Fitting a nanobody to a SnoaL-like protein

A surface that mixes acidic, basic and hydrophobic side chains poses a chemical problem: a binder must cover the greasy parts while giving polar groups partners in place of water. This site, on a SnoaL-like domain-containing protein from unclassified Rhodospirillaceae, spreads such a mixture across helix and strand. Every structure here is a computed model, and every binding outcome is a prediction from such models rather than a measurement.

Target sequence: MVSAEQNRKIVEDAVAKWQLGNPEAFYQILDENVNWTVIGTTEVSGTYTSRQDFIDDAVRKIGKRIDGQVTPKIVDIITEGDRLVFRWDGSGKMADGTPYHNRYSWAMTFKDGKVVEGTAYLDTALVDRLMELPSG

Starting nanobody: QVQLVESGGGLVQPGGSLRLSCVDSRSIFSLYGMNWYRQAPGKERELVAALTSSGSAFYADSVKGRFTISRDNAKNTVYLQMRDLKPEDTAVYYCNLLILRNRDDEPWGQGTQVTVSS

A model of the two together, with the target as the first chain:
Amino acid sequence: MVSAEQNRKIVEDAVAKWQLGNPEAFYQILDENVNWTVIGTTEVSGTYTSRQDFIDDAVRKIGKRIDGQVTPKIVDIITEGDRLVFRWDGSGKMADGTPYHNRYSWAMTFKDGKVVEGTAYLDTALVDRLMELPSG
Amino acid sequence: QVQLVESGGGLVQPGGSLRLSCVDSRSIFSLYGMNWYRQAPGKERELVAALTSSGSAFYADSVKGRFTISRDNAKNTVYLQMRDLKPEDTAVYYCNLLILRNRDDEPWGQGTQVTVSS
């Protein structure tokens, strides 16, 4: 289906820009009113009902504890219809110098070239450890 | 197993051009994006160009406008056309794609040396 190929291209293009130092290119593929769920019971876990809430209350909080950025490597992209599973490994350095290596599976639903719903699966124990660091 | 072989490096004067090649003989070549990295002595490996599986190309600011990544699927080859080369482009250049079921390692080839000096 043409839309599945376009959704893969959207994710791949955004990841390439992220890898080159522009992670915001990826968050702009989320619809303004996306429903985004981070699994688990960590400080940043829960369901966000807008892109900006997800950025402010999850992405930014994690980012304050990372030196530089978390850089993605695509493991796999699996598509069926409007659904897409983006599997990726994230690498970075915590603010205290400790390596940050997490493994993600982001299950997403697209509509009209934007992500309208998604669930982030990840190592939540690592996120809990990261959130123990001061926010700088 | 995918085997990626880089070639086309050499010694060139500032302002010169080189075209690097990365060949993968496996039939799954066209299913993956291909990236070019470089590593100068004493520095970390850095991404300089990315070509997605859909054909989109992206570049680091340090090489934008001078380097062009492209692919010839009939030859299972990815190219990095480098123009207006500068001494700071001196490095070993590597291509890579993610093809391993085991995600512990991303194998690197031996790379191809590019040296820009008068």

Numbering is sequential along each chain, not by an antibody scheme. Initially, the binder's CDR2 loop meets target helix residues Lys9, Glu12, Asp13, Ala16 and Lys17, while its CDR3 loop reaches target strand residues Lys73, Ile74, Val75 and Asp89. Each design is made from, and compared with, the best so far, called the incumbent.

Design 1. Q: Does Ser53→Asp + Ser54→Glu tend to improve or spoil binding? A: It is predicted to spoil it badly, so the incumbent stays. Both CDR2 serines hydrogen-bond to target Glu12, and Ser54 also rests against target Lys9. The variant cannot be placed reliably. Its new carboxylates probably repel Glu12, although their separate effects are unknown.

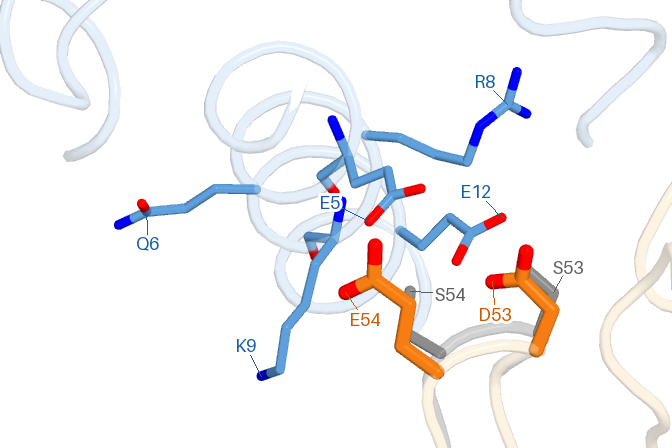
Ser53→Asp + Ser54→Glu is overlaid on the earlier pose near target Arg8, Lys9 and Glu12, with old side chains gray, new ones orange and target residues blue. Here and below, any dashes link polar atoms that lie close in one sampled model; a bond that most other predictions lack is treated as absent in the text.

Design 2. Q: Should Phe58→Ile + Arg103→Lys go into affinity maturation? A: No; it sharply undermines predicted binding. In CDR2, Phe58 lies across target Asp13, Ala16 and Lys17. In CDR3, Arg103 touches target Val75 and forms a salt bridge with target Asp89, though it sits near the target's own, like-charged Arg103. The variant has no dependable pose. Losing the flat ring, the guanidinium group or both could be responsible.

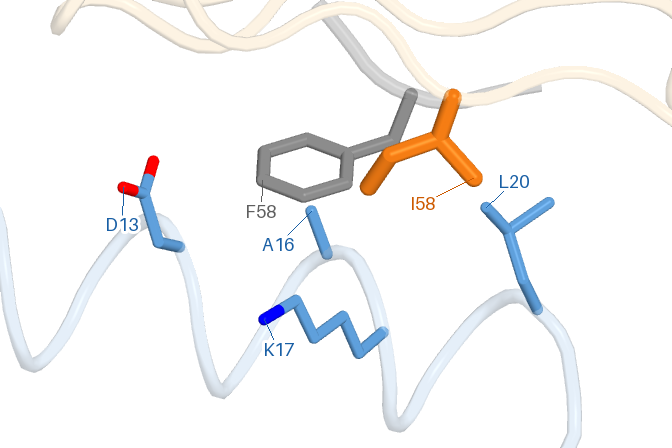
Phe58→Ile is shown beside target Asp13, Ala16, Lys17 and Leu20.

Design 3. Q: Does Phe58→Tyr raise, lower or preserve binding? A: It lowers predicted binding and is dropped. Tyrosine only adds a hydroxyl to the ring that covers the target helix, yet the pose becomes uncertain. That polar group may be hard to fit or satisfy there.

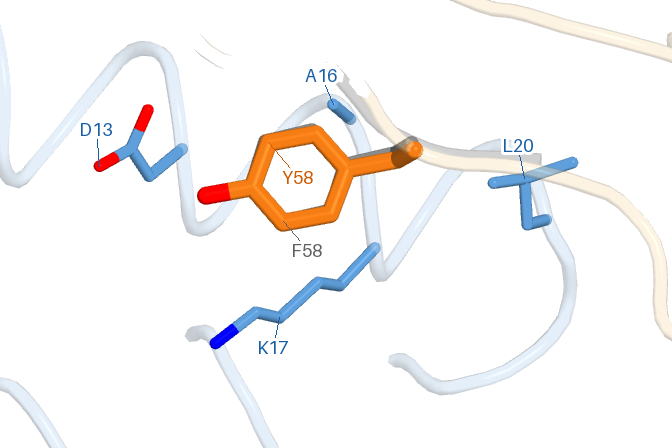
Phe58→Tyr is shown beside target Asp13, Ala16, Lys17 and Leu20.

Design 4. Q: Is Phe58→Leu + Glu106→Tyr favourable or unfavourable for binding? A: Strongly unfavourable in the prediction, so the starting design remains. The pair removes both the ring on the target helix and the salt bridge from CDR3 Glu106 to target Lys73. No trustworthy pose emerges, and either loss could matter.

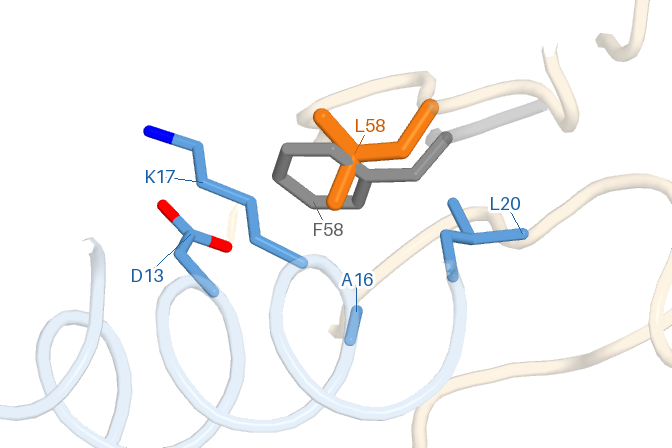
Phe58→Leu is shown beside target Asp13, Ala16, Lys17 and Leu20.

Design 5. Q: Where does Asn35→His stand relative to the incumbent? A: Ahead in predicted binding, and it becomes the incumbent. Asn35, in CDR1, only grazes target Gln19, whereas histidine hydrogen-bonds to it. The slightly longer side chain plausibly brings a polar group within reach of that amide.

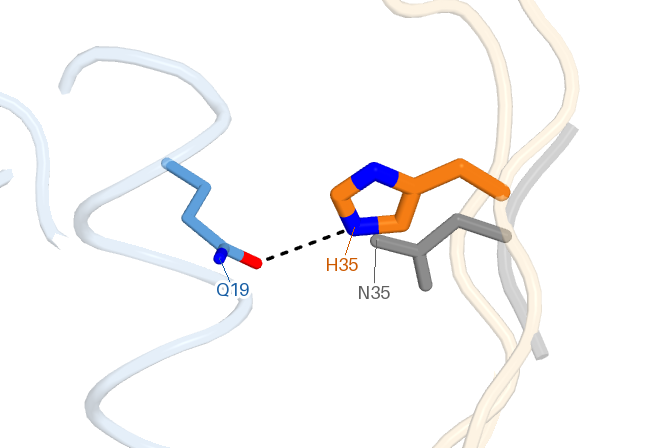
Asn35→His is shown with target Gln19.

Design 6. Q: Would Leu98→Phe + Arg103→His help or hurt the interaction? A: It is predicted to help greatly, and both CDR3 substitutions are carried forward with His35. In the model of the His35 design, Leu98 only brushes target Gln19 and Ile74, and binder Arg103 holds no steady contact. Phe98 now sits against target Glu12, Ala16 and Ile74, spanning helix and strand. His103 touches target Val75 and Arg103 and hydrogen-bonds to target Arg87 and Arg103, while binder Ser56 loses its bond to target Lys9. Fuller packing and less positive charge near the target's arginines may both contribute.

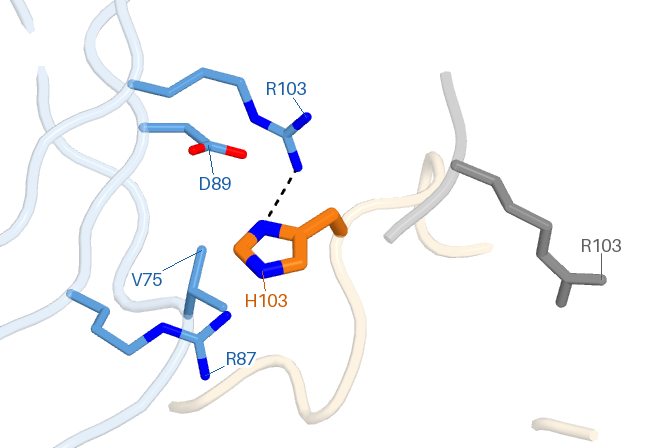
Arg103→His is shown near target Val75, Arg87, Asp89 and Arg103, with the old binder overlaid on the new pose.

Design 7. Q: Does Ser53→Gly tend to improve or spoil binding? A: Neither, by the prediction, so serine stays. Glycine gives up the side-chain hydrogen bond to target Glu12 but keeps the backbone one, and binder Leu100 gains contact with target Ile74. This hydroxyl appears dispensable.

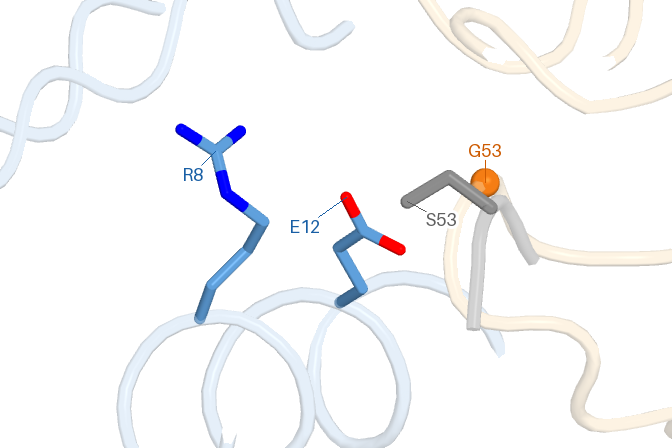
Ser53→Gly is shown with target Arg8 and Glu12.

Design 8. Q: Should Leu31→Arg go into affinity maturation? A: Yes; it boosts predicted binding and joins the incumbent. Neither side chain at this CDR1 position touches the target consistently, so the contacts do not explain the gain.

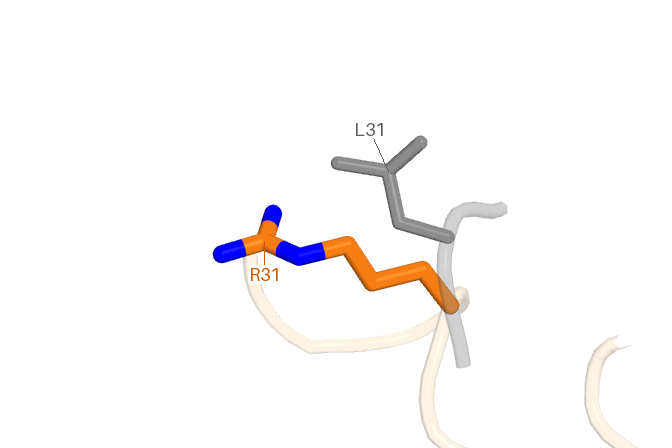
Leu31→Arg is shown with no target residue close enough to draw.

Design 9. Q: Does Phe58→Asn + His103→Trp raise, lower or preserve binding? A: It lowers predicted binding steeply and is dropped. Asn58 still meets target Ala16 and Lys17 but no longer Asp13, and binder Ser54 loses a hydrogen bond to target Glu12. His103 touches only target Val75 in this incumbent, whereas tryptophan also reaches target Arg87 and Arg103. That wider reach does not rescue the pair. Losing Phe58 is a plausible cause, but it is not isolated here.

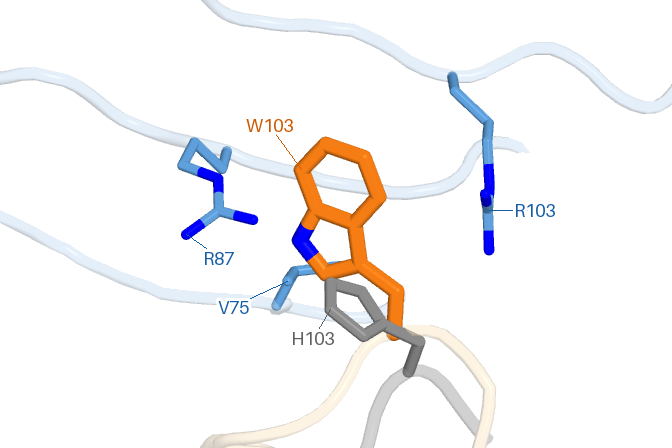
His103→Trp is shown with target Val75, Arg87 and Arg103.

Design 10. Q: Is Thr52→Pro favourable or unfavourable for binding? A: It is computed to be very unfavourable, so threonine stays. Thr52 leans on target Glu12, while the proline variant finds no convincing placement. Proline restricts the backbone and removes its amide hydrogen, which may distort the stretch of CDR2 that holds Glu12.

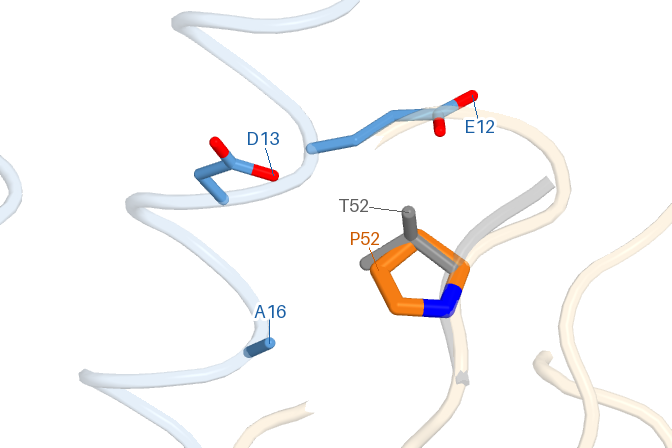
Thr52→Pro is overlaid on the earlier pose near target Glu12, Asp13 and Ala16.

Design 11. Q: Where does Ile99→Gly stand relative to the incumbent? A: Far behind in predicted binding. Ile99, in CDR3, presses against target Ile74, whereas glycine only skims Ile74 and Val75. Binder Leu100 also loses its backbone-to-backbone hydrogen bond with Ile74, Phe98 leaves target Ala16, and Ser53 loses its backbone bond to target Glu12. The branched side chain probably both covers the strand and steadies the loop.

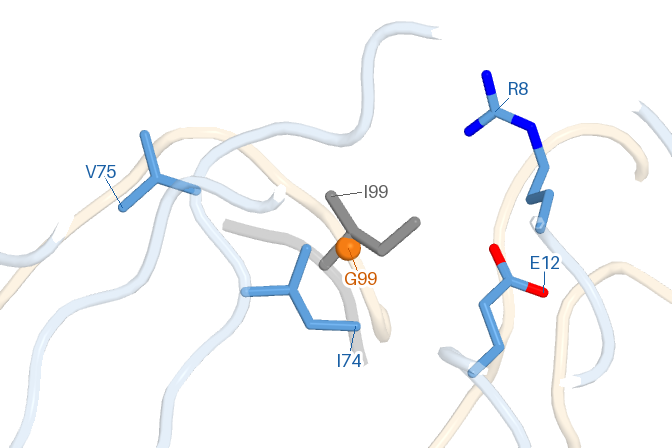
Ile99→Gly is shown with target Arg8, Glu12, Ile74 and Val75.

Design 12. Q: Would Ser53→Phe help or hurt the interaction? A: It is expected to hurt, so serine stays. Phenylalanine keeps the backbone bond to target Glu12 and trades the hydroxyl's bond for contact with target Arg8 and Glu12. Binder Thr52 also gains a hydrogen bond to Glu12. Since glycine is tolerated, the likely cost is a bulky, greasy ring among charged residues rather than the missing hydroxyl.

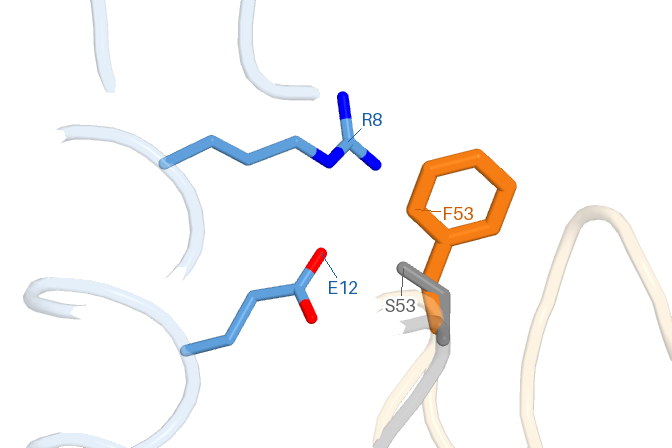
Ser53→Phe is shown with target Arg8 and Glu12.

Design 13. Q: Does Phe98→Met tend to improve or spoil binding? A: It spoils modelled binding and is dropped. Methionine keeps contact with target Ala16 but not Glu12 or Ile74, and binder Ser54 loses its hydrogen bonds to Glu12. A bond from binder Ser56 to target Lys9 and contact between binder Leu100 and target Asp89 do not compensate. A rigid ring seems to bridge helix and strand better than a flexible chain.

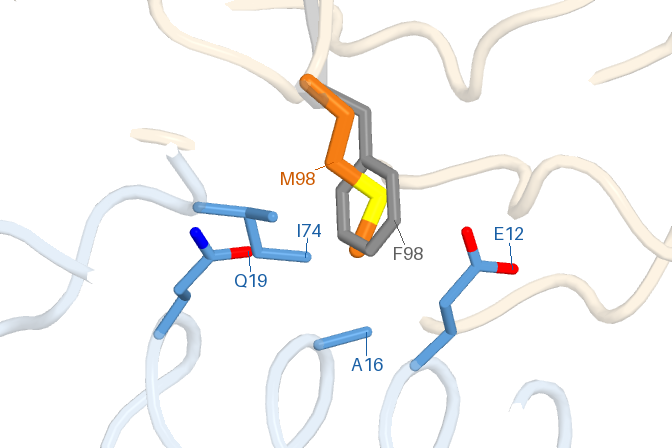
Phe98→Met is shown with target Glu12, Ala16, Gln19 and Ile74.

Design 14. Q: Should Ser56→Lys + Phe98→Trp go into affinity maturation? A: No; it severely undermines predicted binding. Ser56, in CDR2, hydrogen-bonds to target Asp13, and Phe98 fits between helix and strand. Lysine might seem a natural partner for aspartate, but the variant has no reliable pose. Either replacement may be too large.

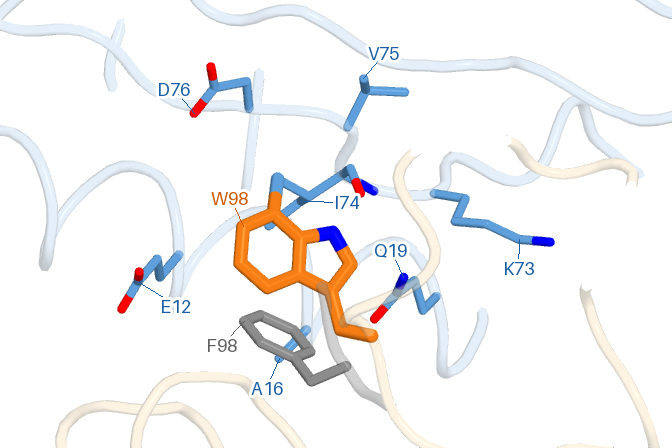
Phe98→Trp is shown with target Glu12, Ala16, Gln19, Lys73 and Ile74.

Design 15. Q: Does Ser56→Pro raise, lower or preserve binding? A: It greatly lowers predicted binding, so the incumbent stays. The hydrogen bond to target Asp13 gives way to a glancing touch. Proline cannot donate such a bond and may also bend CDR2 unfavourably.

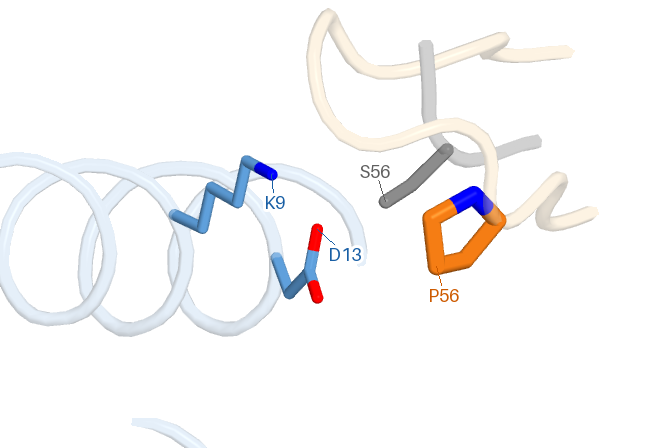
Ser56→Pro is shown with target Lys9 and Asp13.

The best overall is design 8, carrying Leu31→Arg + Asn35→His + Leu98→Phe + Arg103→His. It is predicted to bind far better than the start, with a confidently modelled interface.

Final sequence: QVQLVESGGGLVQPGGSLRLSCVDSRSIFSRYGMHWYRQAPGKERELVAALTSSGSAFYADSVKGRFTISRDNAKNTVYLQMRDLKPEDTAVYYCNLFILRNHDDEPWGQGTQVTVSS

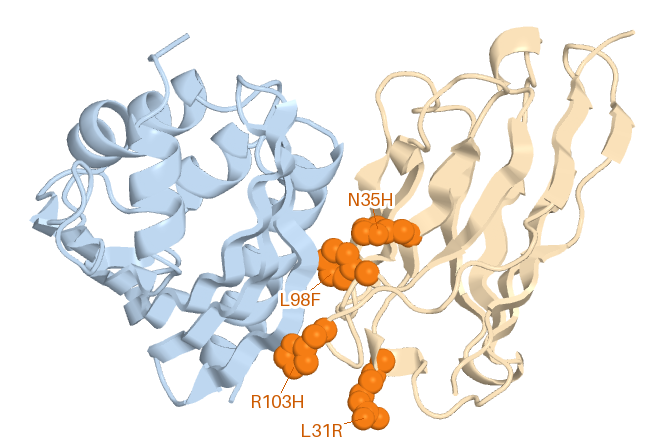
The whole final complex shows the target in pale blue, the binder in pale orange and side chains that differ from the start as orange spheres.

Along the target's helical surface, the predictions favour small polar CDR2 residues: Thr52, Ser53 and Ser54 around target Glu12, and Ser56 at target Asp13, with glycine also acceptable at 53. They prefer Phe58 over target Ala16 and Lys17, even to tyrosine, and His35 bonding to target Gln19. The unvaried framework residue Leu47 covers target Gln19 and Leu20.

In CDR3, they favour Phe98 bridging helix and strand, and hydrophobic Ile99 on target Ile74, alongside Leu100's backbone bond to that residue and Asp105's salt bridge to target Lys73. Binder His103, on target Val75, is supported only together with Phe98, and Arg31 is favoured for unexplained reasons. The predictions argue against paired acids at binder positions 53 and 54, a bulky ring at 53, proline at 52 or 56, glycine at 99, and replacing Phe58 or Phe98.